The binder, a nanobody, covered a surface made mostly of loops, with some strand, on a Rieske domain-containing protein from Bacteroidota. Aromatic and aliphatic side chains lay there beside acidic and polar ones.

Target sequence: MNKNSHLILFIILLNLCCNKDEFNFPDTNVNFFIYPNNPSSEGLHFPGGTLNIEGGVNGIIIFHDYLDNYIAYDRACTNNPLLSCEQVNLDTESVNILKCNCCPSNYLIFDGSVVNGPAQNSLKRYNTSFDGIVLRIFN

Starting binder: QVQLQESGGGLVQAGGSLRLSCKASGIIVSDTIMTWYRQAPGKERELVALIQPGGTTLTVDSVKGRFTISRDNVQNTVYLEMNNLKPEDTAVYYCNAIDLERREEYWGQGTQVTVSS

Predicted starting complex, target first:
């Protein structure tokens, strides 16, 4: 990616996160510490797995991706994020899809992008940092 | 060394068909998550289709019914069969691989598809 557009631009997506895609998404404070290797985090033990935690607007889903990174999204479907039923879950039938409970929207888990509307914006992604033991999820 | 080489792009009239190929070396496509992305001028790169090691596929709604991802394990090649092409399908198409064993991601150089009205 060209550095001269990074910062004020487009740029900045240094963490490949589309944070600029959230419009009218409710504000919330997120600062959680997770131990991905503990028994309570079984869903995060292997690449491809997920763990749901409370927090954010409508819950947080953590994905242990195939590159050994952890990605965290707010589970609020961006079609109407203030409705409690507008919550995404990992789809049991479709590969790598997060599906909204109450509308047809679904999203690619790899980057939170919309696969099928009516939602028009990617999932809200939180920052993550991992030191080998503790995963921090924050905004 | 892993290499992904796309081919099969070109100029085609609206309503026409193309088949893109992604020849892989250094990985085995049947053990890899293989994905086609595309990027039109001035737009962000977007998912088109993927195929999992077990053979399960995903195709985005905007091209569903027109595009089909498949693979040939003998040729170690992944295809994107594109039918009923529209001008809005004009883009550079990229092959992507996620090697589950090495936990590494690879990209091809891209192949241009141009659909004229």
């Amino acid at each position: 990616m060209n550095k001269n557009s990074h910062l004020i631009l487009f740029i900045i997506l240094l963490n490949l996160c589309c944070n600029k895609d959230e419009f009218n998404f409710p504000d919330t404070n997120v600062n959680f510490f997770i131990y991905p290797n503990n028994p309570s985090s079984e869903g995060l033990h292997f690449p491809g797995g997920t763990l749901n935690i409370e927090g954010g607007v409508n819950g947080i889903i953590i994905f242990h991706d195939y590159l050994d990174n952890y990605i965290a999204y707010d589970r609020a479907c961006t079609n109407n994020p203030l409705l409690s039923c507008e919550q995404v879950n990992l789809d049991t039938e479709s590969v790598n899809i997060l599906k909204c409970n109450c509308c047809p929207s679904n999203y690619l888990i790899f980057d939170g992008s919309v696969v099928n509307g009516p939602a028009q914006n990617s999932l809200k992604r939180y920052n993550t940092s991992f030191d080998g033991i503790v995963l921090r999820i924050f905004n | 060394q892993v290499q992904l080489q796309e081919s099969g792009g070109g100029l085609v009239q609206a309503g026409g068909s193309l088949r893109l190929s992604c020849k892989a070396s250094g990985i085995i496509v049947s053990d890899t998550i293989m994905t086609w992305y595309r990027q039109a001028p001035g737009k962000e790169r977007e998912l088109v289709a993927l195929i999992q090691p077990g053979g399960t596929t995903l195709t985005v709604d905007s091209v569903k019914g027109r595009f089909t991802i498949s693979r040939d394990n003998v040729q170690n090649t992944v295809y994107l069969e594109m039918n009923n092409l529209k001008p809005e399908d004009t883009a550079v198409y990229y092959c992507n691989a996620i090697d589950l064993e090495r936990r590494e991601e690879y990209w091809g150089q891209g192949t241009q598809v141009t659909v004229s009205s």

Numbering ran sequentially along each chain and followed no antibody scheme. Every structure and binding effect here was a model's estimate, and none was measured.

## Mutant 1

The substitutions were Q to N at position 52 and L to Y at 58, both in CDR2, and L to I at 100 in CDR3. The old residues touched target V95, I97 and Y66, respectively. The predicted verdict was destabilizing for binding, and the starting binder remained the running best. The mutant could not be placed reliably, so no single cause emerged.

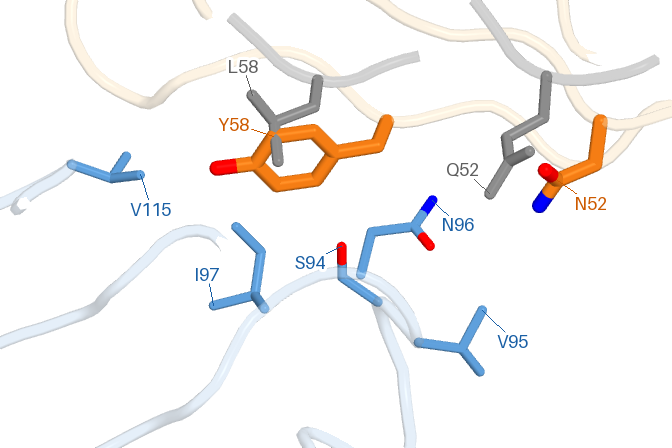
Binder L58Y and Q52N near target V95, I97 and V115, with old side chains gray, new ones orange and target residues blue. The close-ups each come from a single predicted structure, whose polar contacts are dashed; some don't hold up in repeat predictions, and the text doesn't count them.

## Mutant 2

This mutant combined L to F at position 58, L to M at 100 and R to D at 103. The leucines lay against target I97 and Y66, while R103 touched P47 and formed a salt bridge with D68. The model expected diminished binding. The pose was uncertain; an aspartate might have repelled target D68, but that substitution was not isolated.

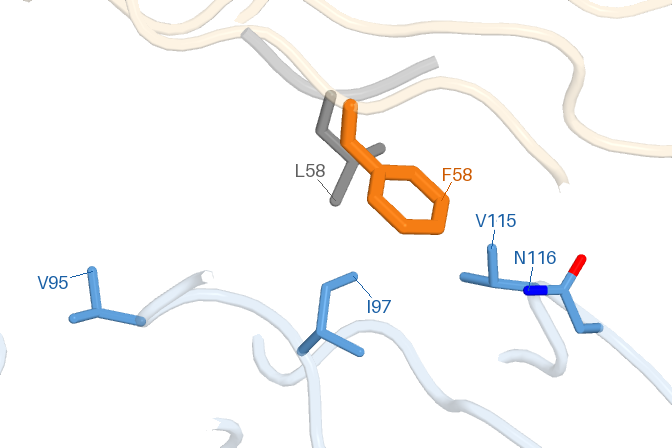
Binder L58F near target V95, I97 and V115.

## Mutant 3

The substitution was E to F at position 104, a CDR3 residue that only grazed target L67. Binding was predicted to go down. No dependable pose emerged, and the faint original contact did not explain why.

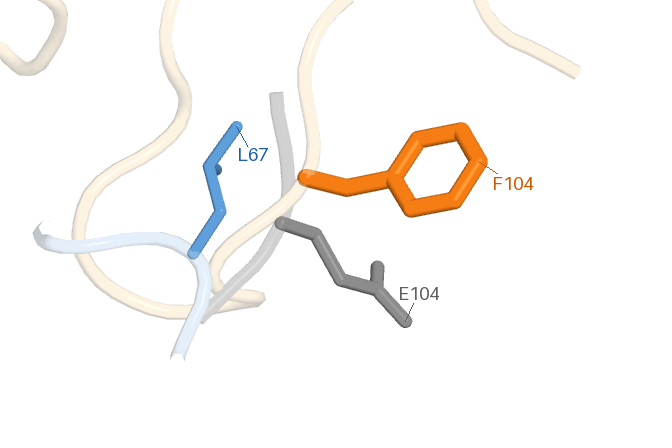
Binder E104F near target L67.

## Mutant 4

The substitutions were L to Y at position 50, Q to M at 52 and E to P at 101. L50, in CDR2, rested against target L108 and F110, Q52 touched V95, and E101 had no lasting contact. The mutant was predicted to bind better and became the running best.

Y50 kept the L108 contact and hydrogen-bonded to the backbone of target V95. M52 brushed V95 and N96, and P101 still made no stable contact. The hydrogen bond or a proline-stiffened CDR3 may have helped, but credit could not be divided.

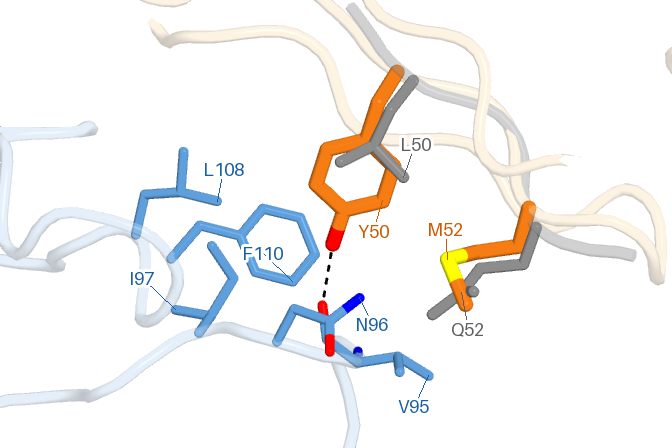
Binder L50Y and Q52M near target V95, N96, L108 and F110.

## Mutant 5

This mutant carried Y to V at position 50 and E to W at 105. Y50 had engaged target L108 and the V95 backbone, and E105, in CDR3, had leaned on L67. The pair made a far poorer predicted binder than the running best. Its placement was unresolved. Valine may have been too short to reach L108, or tryptophan too bulky beside L67.

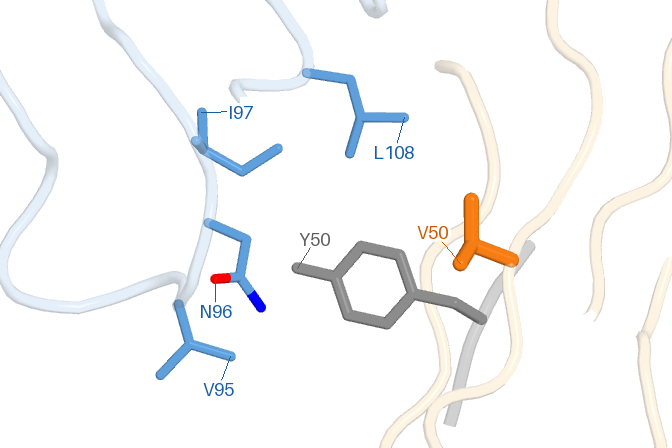
Binder Y50V near target V95 and L108.

## Mutant 6

The substitution was I to R at position 98 in CDR3, where isoleucine only skimmed target Y66, L67 and F110. The target was expected to be bound better than by the running best, and R98 was carried forward.

R98 lay against target L67 and F110 and formed a salt bridge with D111. Elsewhere, binder framework residue Y37 gained packing and a hydrogen bond with D111, Y50 hydrogen-bonded to target N96, and E105 lost its contact with L67. Arginine probably suited this mixed site because its long stem could meet hydrophobic residues while its charged tip reached the acid.

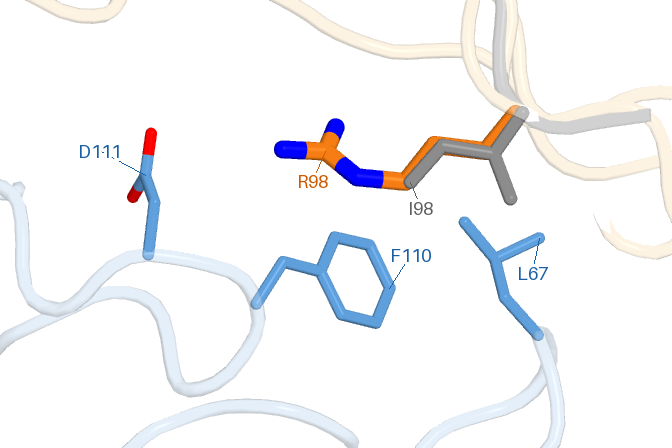
Binder I98R near target L67, F110 and D111, with the old binder laid onto the new pose.

## Mutant 7

The substitutions were I to V at position 33 in CDR1, L to F at 100 and R to H at 103. I33 touched target Y66 and F110, L100 touched Y66, and R103 lay along L67 while pairing with D68. The computed verdict was strongly destabilizing for binding. No trustworthy pose was found. Reshaping both contacts to Y66 while largely removing the charge beside D68 may have been too disruptive.

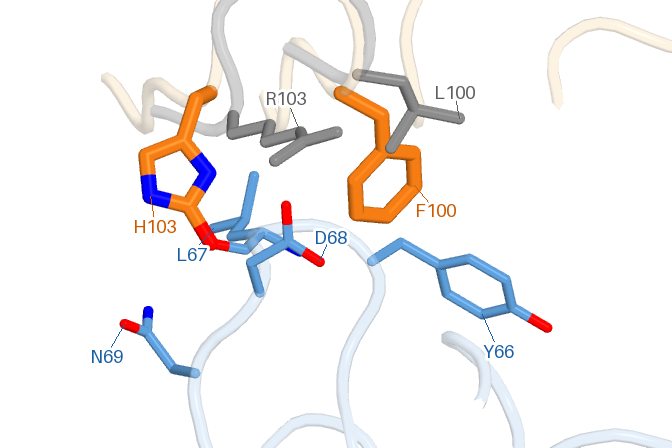
Binder R103H and L100F near target Y66, L67 and D68.

## Mutant 8

The substitution was L to A at position 100, where leucine rested on target Y66. The model expected diminished binding. A100 only brushed Y66 and L67, suggesting that a methyl group was too small to cover the aromatic ring.

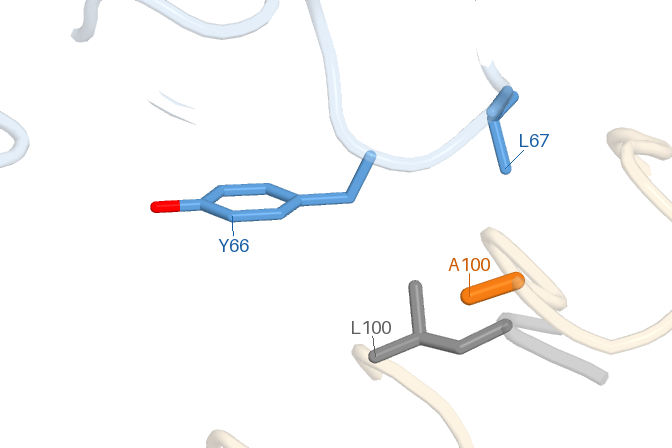
Binder L100A near target Y66 and L67.

## Mutant 9

This mutant combined M to T at position 52 and R to K at 98. M52 by then lay against target F110, and R98 touched L67 and F110 while pairing with D111. Predicted binding dropped steeply. The pose was unreliable. Lysine kept the charge, so the loss may have come from giving up arginine's broad, flat tip, methionine's reach, or both.

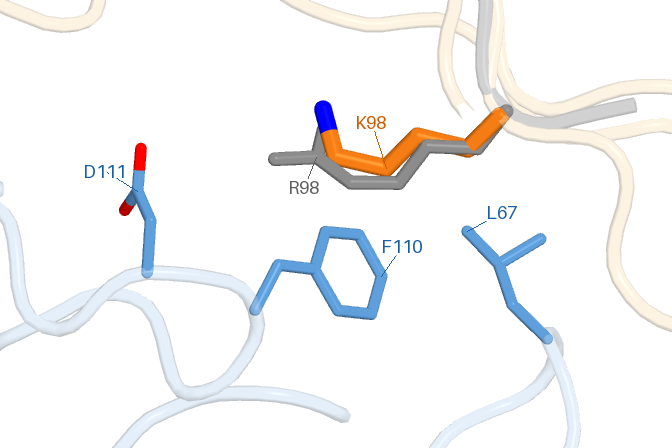
Binder R98K near target L67, F110 and D111, with the mutant laid onto the earlier design's pose.

## Mutant 10

The substitutions were I to Y at position 33, L to Y at 100 and R to L at 103. I33 met target Y66 and F110, L100 met Y66, and R103 met L67 and formed the D68 salt bridge. Next to the running best, the mutant was predicted to bind far worse. The model settled on no firm placement. Crowding around Y66 and loss of the positive charge were both plausible causes.

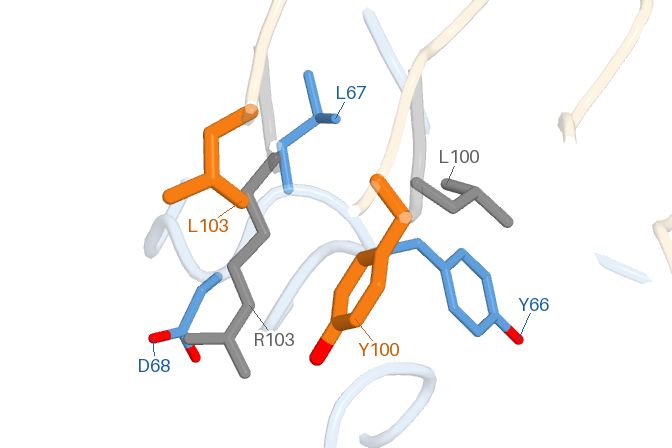
Binder R103L and L100Y near target Y66, L67 and D68.

## Mutant 11

The substitution was R to K at position 103, where arginine touched target L67 and D68 and formed a salt bridge with the latter. This made a better predicted binder, which became the running best.

K103 still touched both residues, but exchanged the salt bridge for a hydrogen bond to the backbone of target Y66. Its compact amine perhaps fitted that backbone better while keeping a positive charge near the acid.

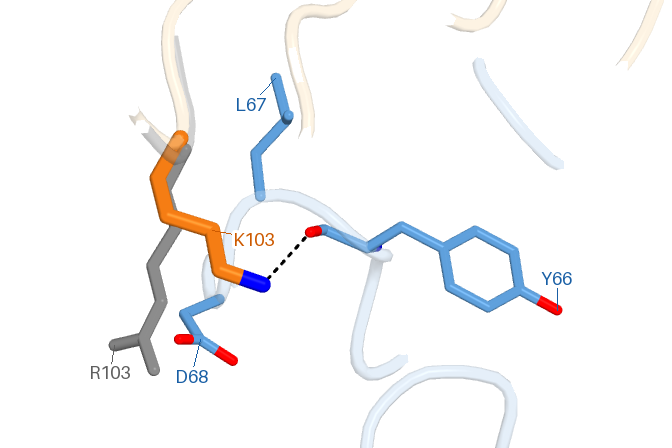
Binder R103K near target Y66, L67 and D68.

## Mutant 12

The substitutions were T to I at position 57 and L to I at 58, both in CDR2. T57 had no persistent contact, while L58 sat against target I97 and V115. The target was expected to be bound worse than by the running best. I57 remained uninvolved and I58 kept both neighbours, so the contacts did not account for the decline.

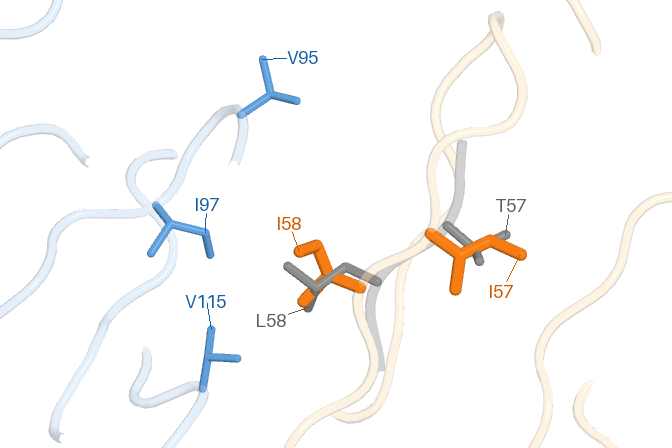
Binder L58I and T57I near target I97 and V115.

## Mutant 13

Here L to I at position 58 was made alone, again replacing the leucine against target I97 and V115. The predicted verdict was destabilizing for binding. I58 lost I97 and only grazed V115. Since both I58 mutants fared worse despite differing contacts, branching next to the backbone probably suited this site less well than leucine's shape.

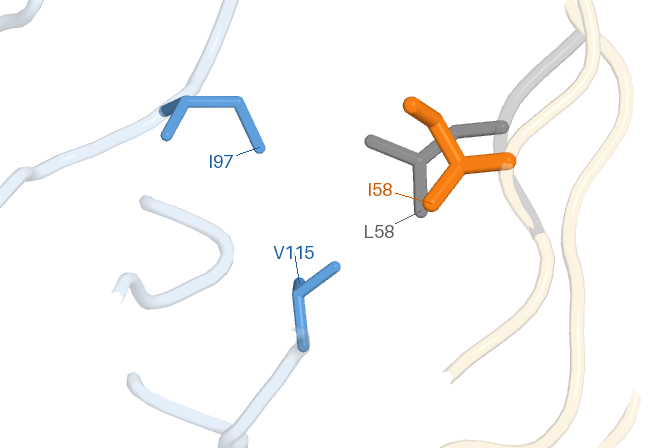
Binder L58I near target I97 and V115.

## Mutant 14

The substitution was I to L at position 33, which at this stage touched target F110. The model expected greatly diminished binding and gave no convincing pose. The two residues are equally large and similarly hydrophobic, so shape probably mattered, either against F110 or within CDR1.

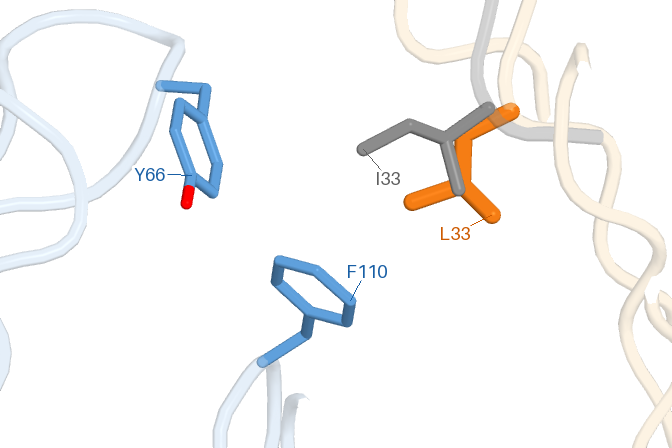
Binder I33L near target Y66 and F110.

## Mutant 15

This mutant combined Y to L at position 50 and T to D at 56 in CDR2. Y50 by then rested on target L108 and F110, and T56 made no regular contact. Binding was predicted to go up, and both substitutions were kept.

The restored L50 held the same hydrophobic contacts, suggesting that tyrosine's hydroxyl was dispensable in this background. D56 had no stable target partner. The contacts did not explain the gain, and neither substitution was tried alone.

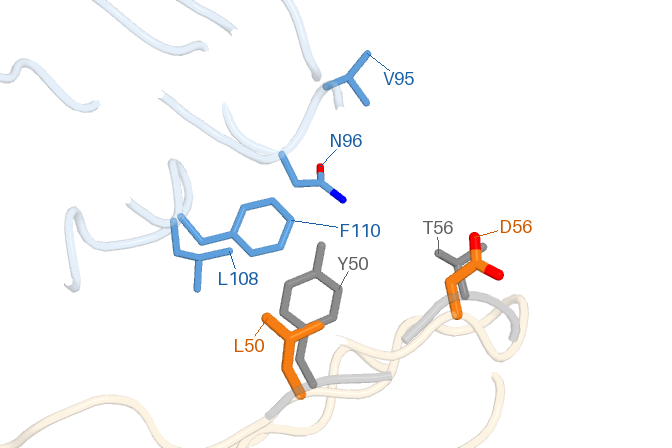
Binder Y50L and T56D near target L108 and F110.

## The resulting design

Mutant 15 was the overall best, with a confidently modelled interface and far better predicted binding than the start. It carried Q52M, T56D, I98R, E101P and R103K.

Final binder: QVQLQESGGGLVQAGGSLRLSCKASGIIVSDTIMTWYRQAPGKERELVALIMPGGDTLTVDSVKGRFTISRDNVQNTVYLEMNNLKPEDTAVYYCNARDLPRKEEYWGQGTQVTVSS

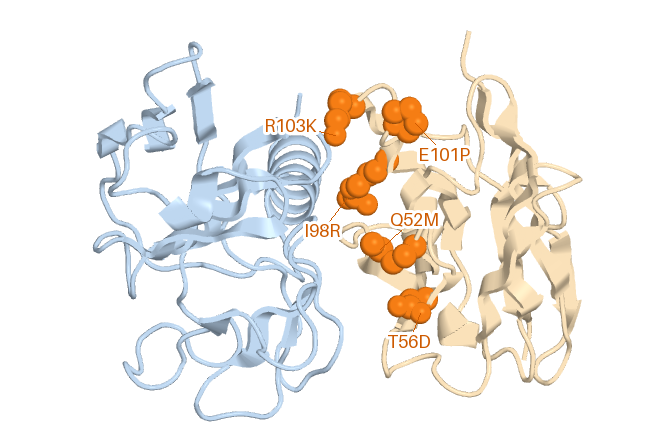
The final complex, with the target pale blue, the binder pale orange and side chains differing from the start as orange spheres.

## What the predictions favored

The predictions favored hydrophobic cover of target L108 and F110 by binder I33, L47, L50 and M52, of target I97 and V115 by L58, and of target Y66 by L100. Around this, they favored arginine at binder position 98 to pair with target D111, and lysine at 103 to reach the Y66 backbone, both also lying against L67. The unaltered framework contributed too: binder Y37 hydrogen-bonded to target D111, V60 touched V115, and D61 made a backbone hydrogen bond with V115.

On the binder, the predictions argued against leucine at 33, isoleucine at 58, alanine at 100 and phenylalanine at 104, each tried alone. Aromatic residues at 33, 58, 100 or 105, valine at 50, lysine at 98, threonine at 52, and aspartate, histidine or leucine at 103 appeared only in losing combinations, so the case against each was weaker.